The target is a response regulatory domain-containing protein from Sphingomonadales.

Target sequence: MYLVEDDEAVARSLMVLLQMRDLKVDHFASADAFLRRRPQLPRGCVLLDVCLPGMDGLSALRELRRQSCDWPVIMMTGHAEFDLEVDAKRLGATKILEKPFAPDVLFAELDEVLGLVVA

Starting nanobody, numbered sequentially along the chain: QVQLQESGGGLVQAGGSLRLSCKASGIIVSENLMTWYRQAPGKERELVALILNTGDTATVDSVKGRFTISRDNVQNTVYLEMNNLKPEDTAVYYCNAFVYKTLDDYWGQGTQVTVSS

This is the structural model for those sequences.
Amino acid sequence: MYLVEDDEAVARSLMVLLQMRDLKVDHFASADAFLRRRPQLPRGCVLLDVCLPGMDGLSALRELRRQSCDWPVIMMTGHAEFDLEVDAKRLGATKILEKPFAPDVLFAELDEVLGLVVA
Amino acid sequence: QVQLQESGGGLVQAGGSLRLSCKASGIIVSENLMTWYRQAPGKERELVALILNTGDTATVDSVKGRFTISRDNVQNTVYLEMNNLKPEDTAVYYCNAFVYKTLDDYWGQGTQVTVSS
């Protein structure tokens, strides 16, 4: 899966949490860096921060969908508002998580998106 | 300057319990990401449990329900309580601190846990 997050401390925390679930994660510090590499990357779930320098996360999601990329996208936001939720849903975001979120919340959403079932 | 000292390891029979401690100096455990790792002979170091600066915790599935991570902010110490120990839990257990402000990792020297059948 892919993590698009510019804050290195936040990125490190998220990468460690994802590693606890045995997920292989490629980290990108900007949406531009991710979008440049995306055509050569295998399909995967994208954990995408809304607040990014340069191209923000919602604009990145819009660009992904314009390119006909249907990969699952989980948006992360520090402040979820109605307008953001409407725009993200229109663009086909799979989930929206409001920061800060507990590890169990992240794991539950990943399990749903990735089809991981705890029997 | 930053130092992490693990303790509490030892030899225990399967089904037994141990509590590991990681006493920190030069950093504040409640302000940083604290993680327990373990490394069995011939294997790569693997994640066991973590505690975020928020106090939220997570554990890997293989130890869920048996291991609990916690901290004492007054003593600046992180703990790993290990219950219902199994031979496959045998490893050297390491404490890691990831310091958010500097992005540096610090490691303790490790403490040996041996679980006999």
């Amino acid at each position: 899966m892919y993590l698009v997050e510019d804050d290195e401390a936040v990125a490190r925390s998220l990468m460690v949490l994802l590693q606890m679930r045995d997920l292989k994660v490629d980290h990108f510090a900007s949406a531009d860096a991710f979008l440049r590499r995306r055509p050569q990357l295998p399909r995967g779930c994208v954990l995408l921060d809304v607040c990014l320098p340069g191209m923000d996360g919602l604009s990145a999601l819009r660009e992904l969908r314009r390119q006909s990329c249907d990969w699952p996208v989980i948006m992360m936001t520090g402040h979820a508002e109605f307008d953001l939720e409407v725009d993200a849903k229109r663009l086909g975001a799979t989930k929206i998580l409001e920061k800060p979120f507990a590890p169990d919340v992240l794991f539950a959403e990943l399990d749903e998106v990735l089809g991981l079932v705890v029997a | 300057q930053v130092q992490l000292q693990e303790s509490g390891g030892g030899l225990v029979q399967a089904g037994g319990s141990l509590r590991l401690s990681c006493k920190a100096s030069g950093i504040i455990v409640s302000e940083n990401l604290m993680t327990w790792y373990r490394q069995a002979p011939g294997k790569e170091r693997e994640l066991v449990a973590l505690i975020l600066n928020t106090g939220d915790t997570a554990t890997v599935d293989s130890v869920k329900g048996r291991f609990t991570i916690s901290r004492d902010n007054v003593q600046n110490t992180v703990y790993l309580e290990m219950n219902n120990l199994k031979p496959e839990d045998t490893a050297v257990y390491y404490c890691n601190a990831f310091v958010y402000k500097t992005l540096d990792d610090y490691w303790g020297q490790g403490t040996q846990v041996t679980v006999s059948s």

All structures here were computed rather than measured, as was every verdict on whether a change strengthens, weakens or maintains binding.

The first variant, D56G in the nanobody's CDR2, came out ahead in the prediction and became the working design. The aspartate had rested against target A102 and P103, whereas glycine only grazed P103. Less contact was apparently no loss here, perhaps because a carboxylate is a poor partner for two nonpolar residues, or because glycine let the loop relax.

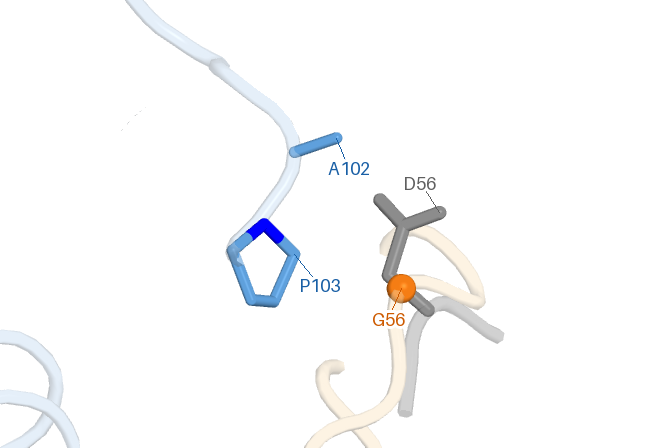
D56G beside target A102 and P103, with the old side chain in gray, the new one in orange and target residues in blue. These views use one predicted model apiece and draw its polar contacts as dashes; only those that persist from model to model count as bonds in the text.

A58W, also in CDR2, was expected to reduce affinity sharply. Alanine had sat against target M20, P103 and F107, and with tryptophan no reliable bound arrangement emerged. The patch is hydrophobic, but an indole ring was probably too large for the available space.

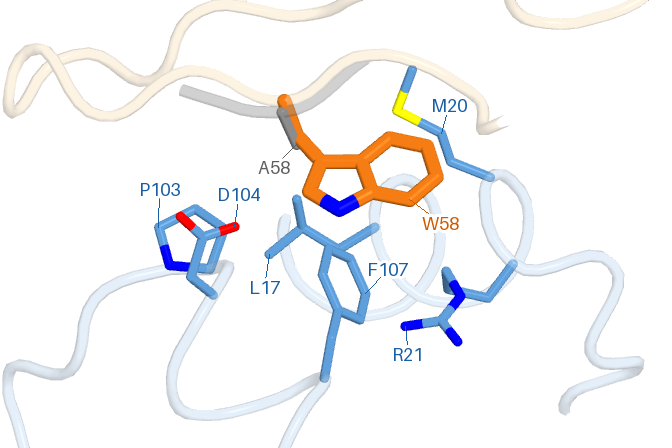
A58W with target L17, M20, P103 and F107 among the surrounding residues.

T57V left predicted affinity essentially unchanged and was not kept. Threonine and valine, which have nearly the same shape, both just brushed target P103, so the hydroxyl of this CDR2 residue seemed to matter little.

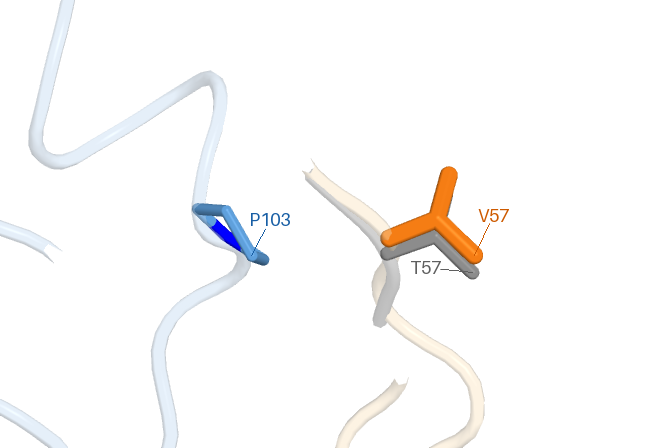
T57V near target P103.

With F98L in CDR3, the design fell far behind in the prediction. Phenylalanine had lain against A9 and R12 on a target helix, while the leucine variant could not be placed on the target with confidence. A flat aromatic ring can lie along an arginine side chain in a way that a shorter, branched leucine may not reproduce.

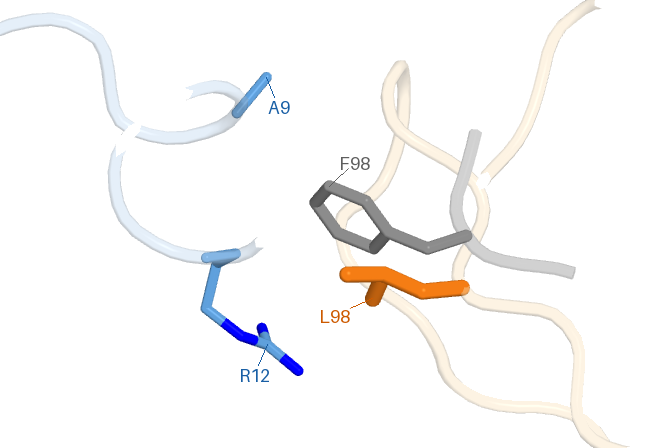
F98L next to target A9 and R12.

Y100M, further along CDR3, was expected to enhance affinity and was carried forward. Tyrosine had touched target A9 and hydrogen-bonded to target S13. Methionine kept the A9 contact without that bond, and nanobody L33 now reached target V16. The hydrogen bond thus looked dispensable, and the flexible side chain may have let the nanobody settle more comfortably on the helix.

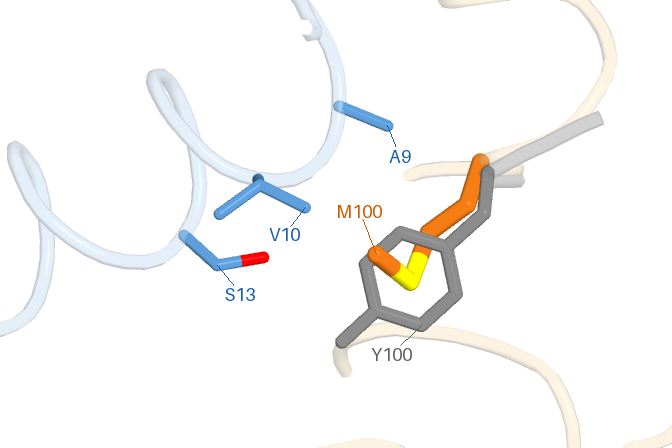
Y100M alongside target A9, V10 and S13.

A58V came out well behind the working design in the prediction. Valine added target L17 and P103 to the M20 and F107 contacts that alanine made at this stage, but nanobody L33 lost V16. Even modest extra bulk may have wedged the surfaces apart, so touching more residues did not mean a better fit.

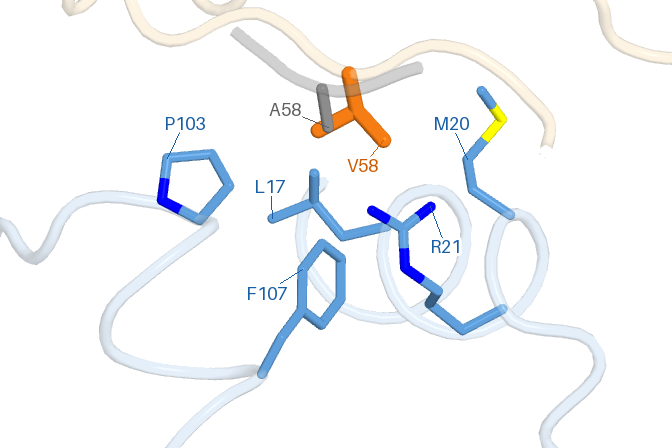
A58V among target L17, M20, P103 and F107.

For L33H in CDR1, a large drop in affinity was predicted. Leucine had made a hydrophobic contact with target V16, and the histidine variant gave no dependable complex. A rigid, polar imidazole was plausibly a poor substitute beside that valine.

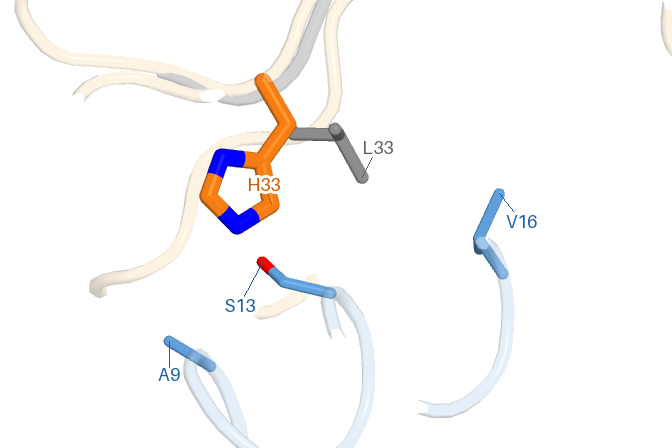
L33H laid onto the earlier design's pose, near target A9, S13 and V16.

G56A was expected to reduce affinity, so glycine stayed. The new methyl group made fuller contact with target P103 than glycine had. Since both aspartate and alanine did worse than glycine, charge alone could not explain this position. A need for backbone freedom, or a lack of room for any side chain, would fit both results.

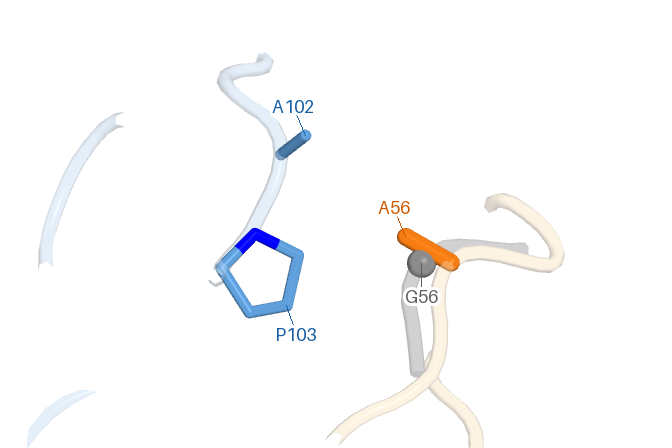
G56A beside target A102 and P103.

L50Y, at the start of CDR2, ended up far behind in the prediction. Leucine had nestled against target V16, L17 and M20, and tyrosine left the binding mode uncertain. Its long ring and hydroxyl were probably hard to accommodate against this closely fitting aliphatic surface.

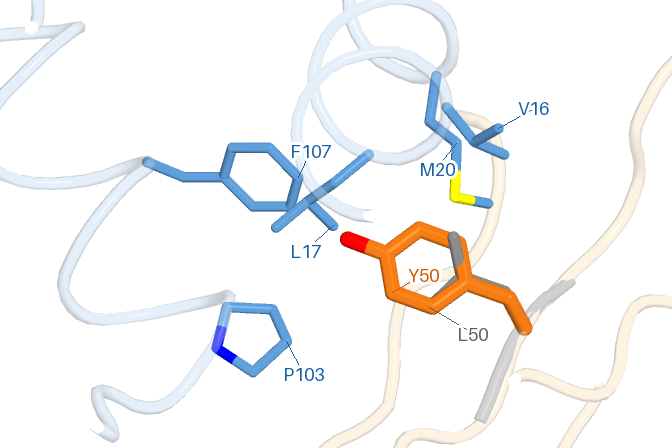
L50Y overlaid on the earlier design's pose, with target V16, L17, M20, P103 and F107.

Predicted affinity also dropped steeply with L103P in the nanobody's CDR3. Leucine had covered target E8 and A9, but no convincing complex was found with proline. Proline has less reach, restricts the backbone and lacks an amide hydrogen, so it may have distorted the loop as well.

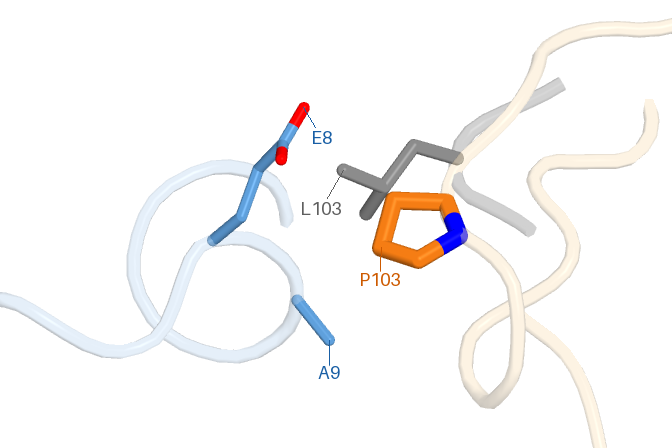
Nanobody L103P near target E8 and A9.

L52I in CDR2 was expected to weaken binding greatly. Leucine had leaned on target P103, and its isomer yielded no trustworthy pose. The old contact alone did not explain so large an effect, though isoleucine branches closer to the backbone and may have fitted the site badly.

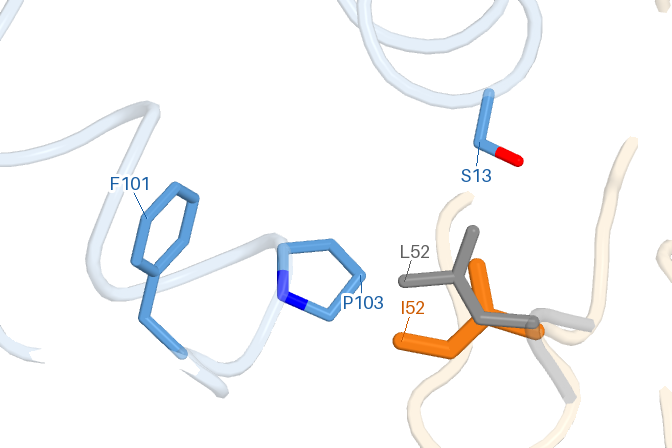
L52I with target S13, F101 and P103.

The nanobody change L103Y came out behind in the prediction. Tyrosine touched target E8 and A9 just as leucine had, while nanobody L33 lost its contact with V16. The larger ring gained no new partner and may have nudged the nanobody out of position.

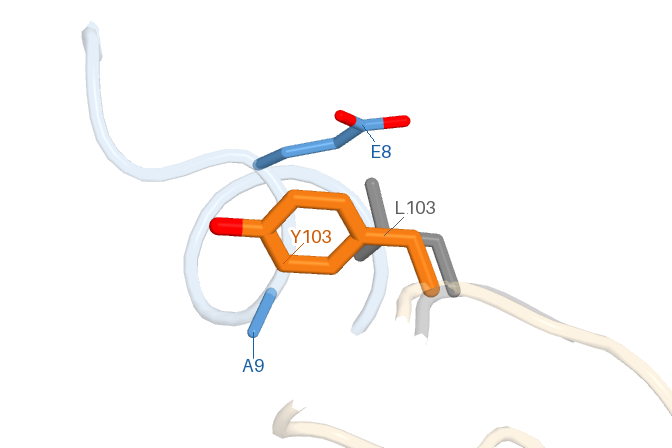
Nanobody L103Y against target E8 and A9.

L52D brought a large expected loss of affinity. The leucine contact with target P103 gave way to a complex that could not be modelled reliably. A carboxylate is ill suited to a proline ring, and together with the isoleucine result this suggested that the site needed both leucine's shape and its nonpolar character.

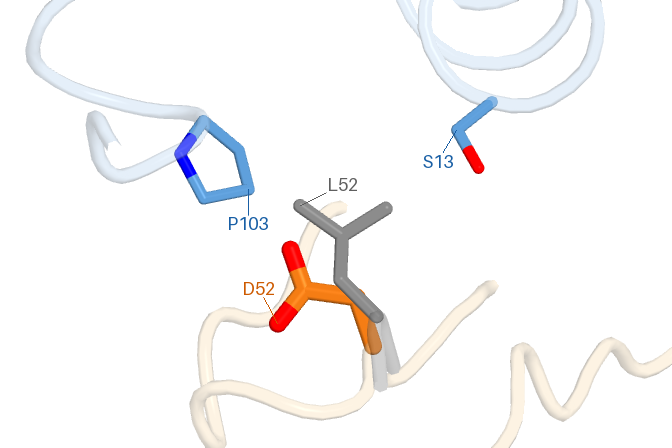
L52D near target S13 and P103.

L50V came out ahead in the prediction and joined D56G+Y100M in the working design. Valine kept target V16 and M20 but let go of L17, which nanobody L52 picked up. Nanobody L33 shifted from V16 to target R12, and framework L47 also lost V16. Given the result with tyrosine, a smaller side chain here seemed to let the neighbouring residues repack more favorably.

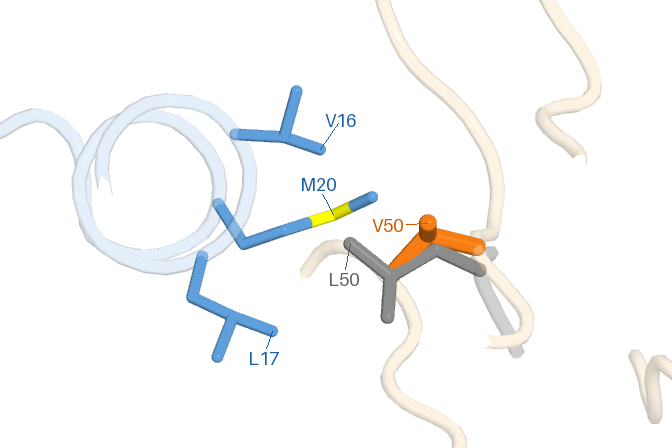
L50V facing target V16, L17 and M20.

A58Q was expected to reduce affinity substantially. Alanine by now touched only target F107, whereas glutamine also reached L17 and M20 and hydrogen-bonded to target D104. However, the salt bridge from nanobody framework D61 to target R21 disappeared. As with tryptophan and valine, the likeliest reading was that the position had little room beyond a methyl group.

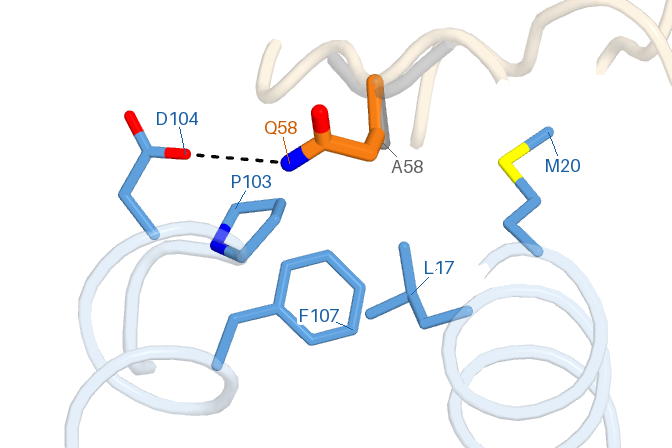
A58Q surrounded by target L17, M20, P103, D104 and F107.

The prediction put F98P far behind. Proline lost phenylalanine's contact with target A9 and only skimmed R12. On the nanobody, L103 lost target E8, L33 moved from R12 back to V16, A58 regained M20 and P103, and K64 moved away from the similarly charged target R21. Those gains evidently did not compensate, and both replacements at position 98 pointed to the value of the aromatic ring.

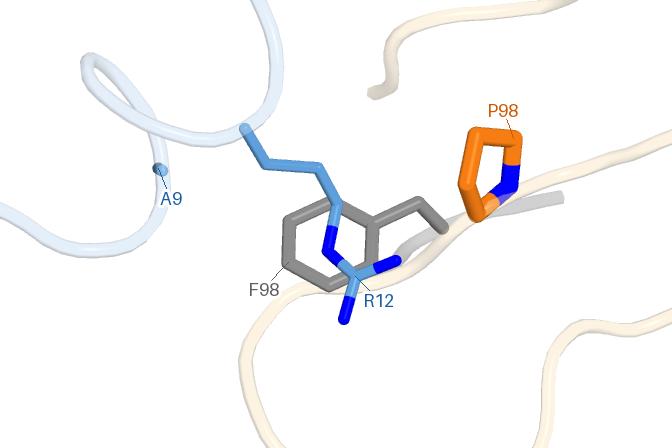
F98P beside target A9 and R12.

Nanobody L103H came out about level in the prediction, and leucine was retained. Histidine stayed against target E8 and hydrogen-bonded to it but no longer touched A9, while nanobody L52 lost target L17. The new polar interaction may have roughly offset the lost packing.

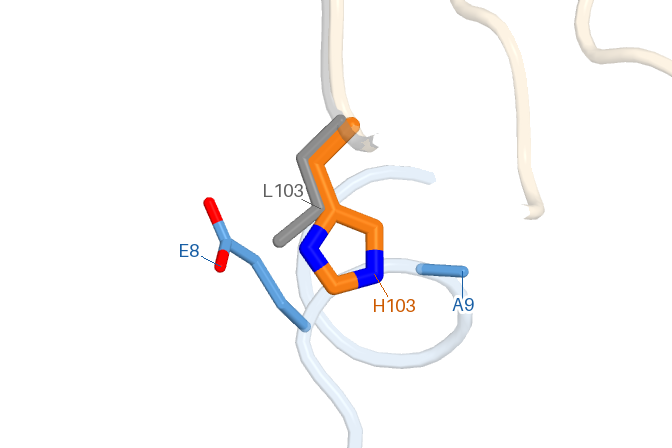
Nanobody L103H with target E8 and A9.

L103M at the same position was expected to lower affinity and was set aside. Methionine kept target E8 and lost A9, with no hydrogen bond in exchange. Nanobody K64 was no longer close to target R21, but any relief from that repulsion was apparently too small to make up the difference.

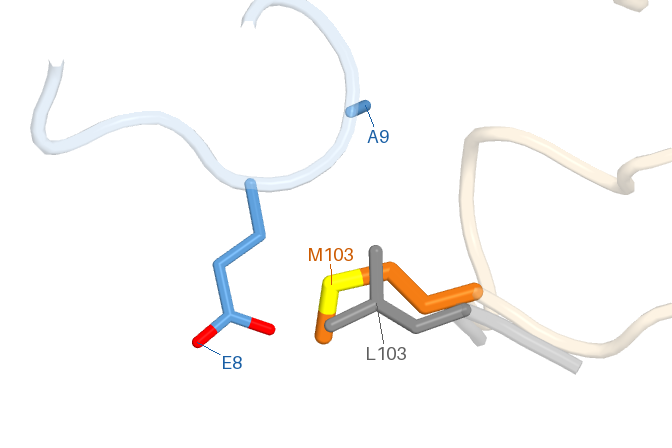
Nanobody L103M near target E8 and A9.

The best design overall was D56G+Y100M+L50V, which came out far ahead of the starting nanobody in the prediction and had a confidently modelled interface.

Final sequence: QVQLQESGGGLVQAGGSLRLSCKASGIIVSENLMTWYRQAPGKERELVAVILNTGGTATVDSVKGRFTISRDNVQNTVYLEMNNLKPEDTAVYYCNAFVMKTLDDYWGQGTQVTVSS

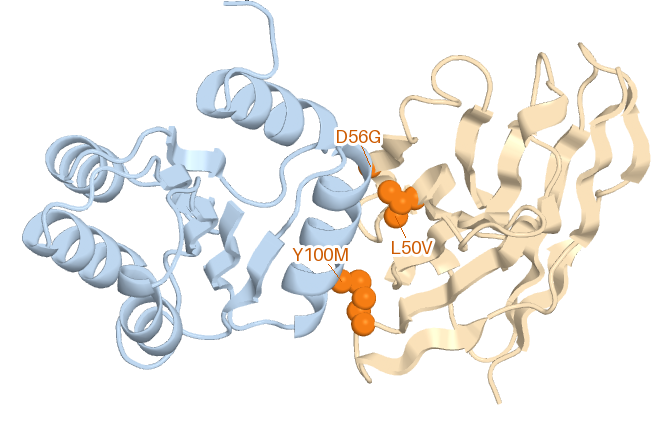
The final complex, with the target in pale blue, the nanobody in pale orange and the side chains that differ from the start as orange spheres.

For this target, the predictions favored a close, mostly hydrophobic fit over added bulk. The target patch of V16, L17, M20, P103 and F107 was best met by a compact valine at nanobody position 50, leucine at 52 and alanine at 58, with glycine at 56 allowing room or flexibility. Framework L47 and V60 also covered target M20, though neither was varied. Along the target stretch from E8 to S13, the preferred nanobody residues were leucine at 33, phenylalanine at 98, methionine at 100, and leucine or histidine at 103. The modelled salt bridges from nanobody D105 to target R12 and from D61 to target R21 looked worth preserving, although they were not tested directly.

The changes that the predictions disfavored were larger side chains at nanobody positions 50 and 58, alanine or aspartate at 56, polar replacements at 33 and 52, isoleucine at 52, loss of the ring at 98, and proline, tyrosine or methionine at 103. Extra contacts or a new hydrogen bond were no guarantee of better predicted binding, and each accepted change actually gave up an interaction at its own position.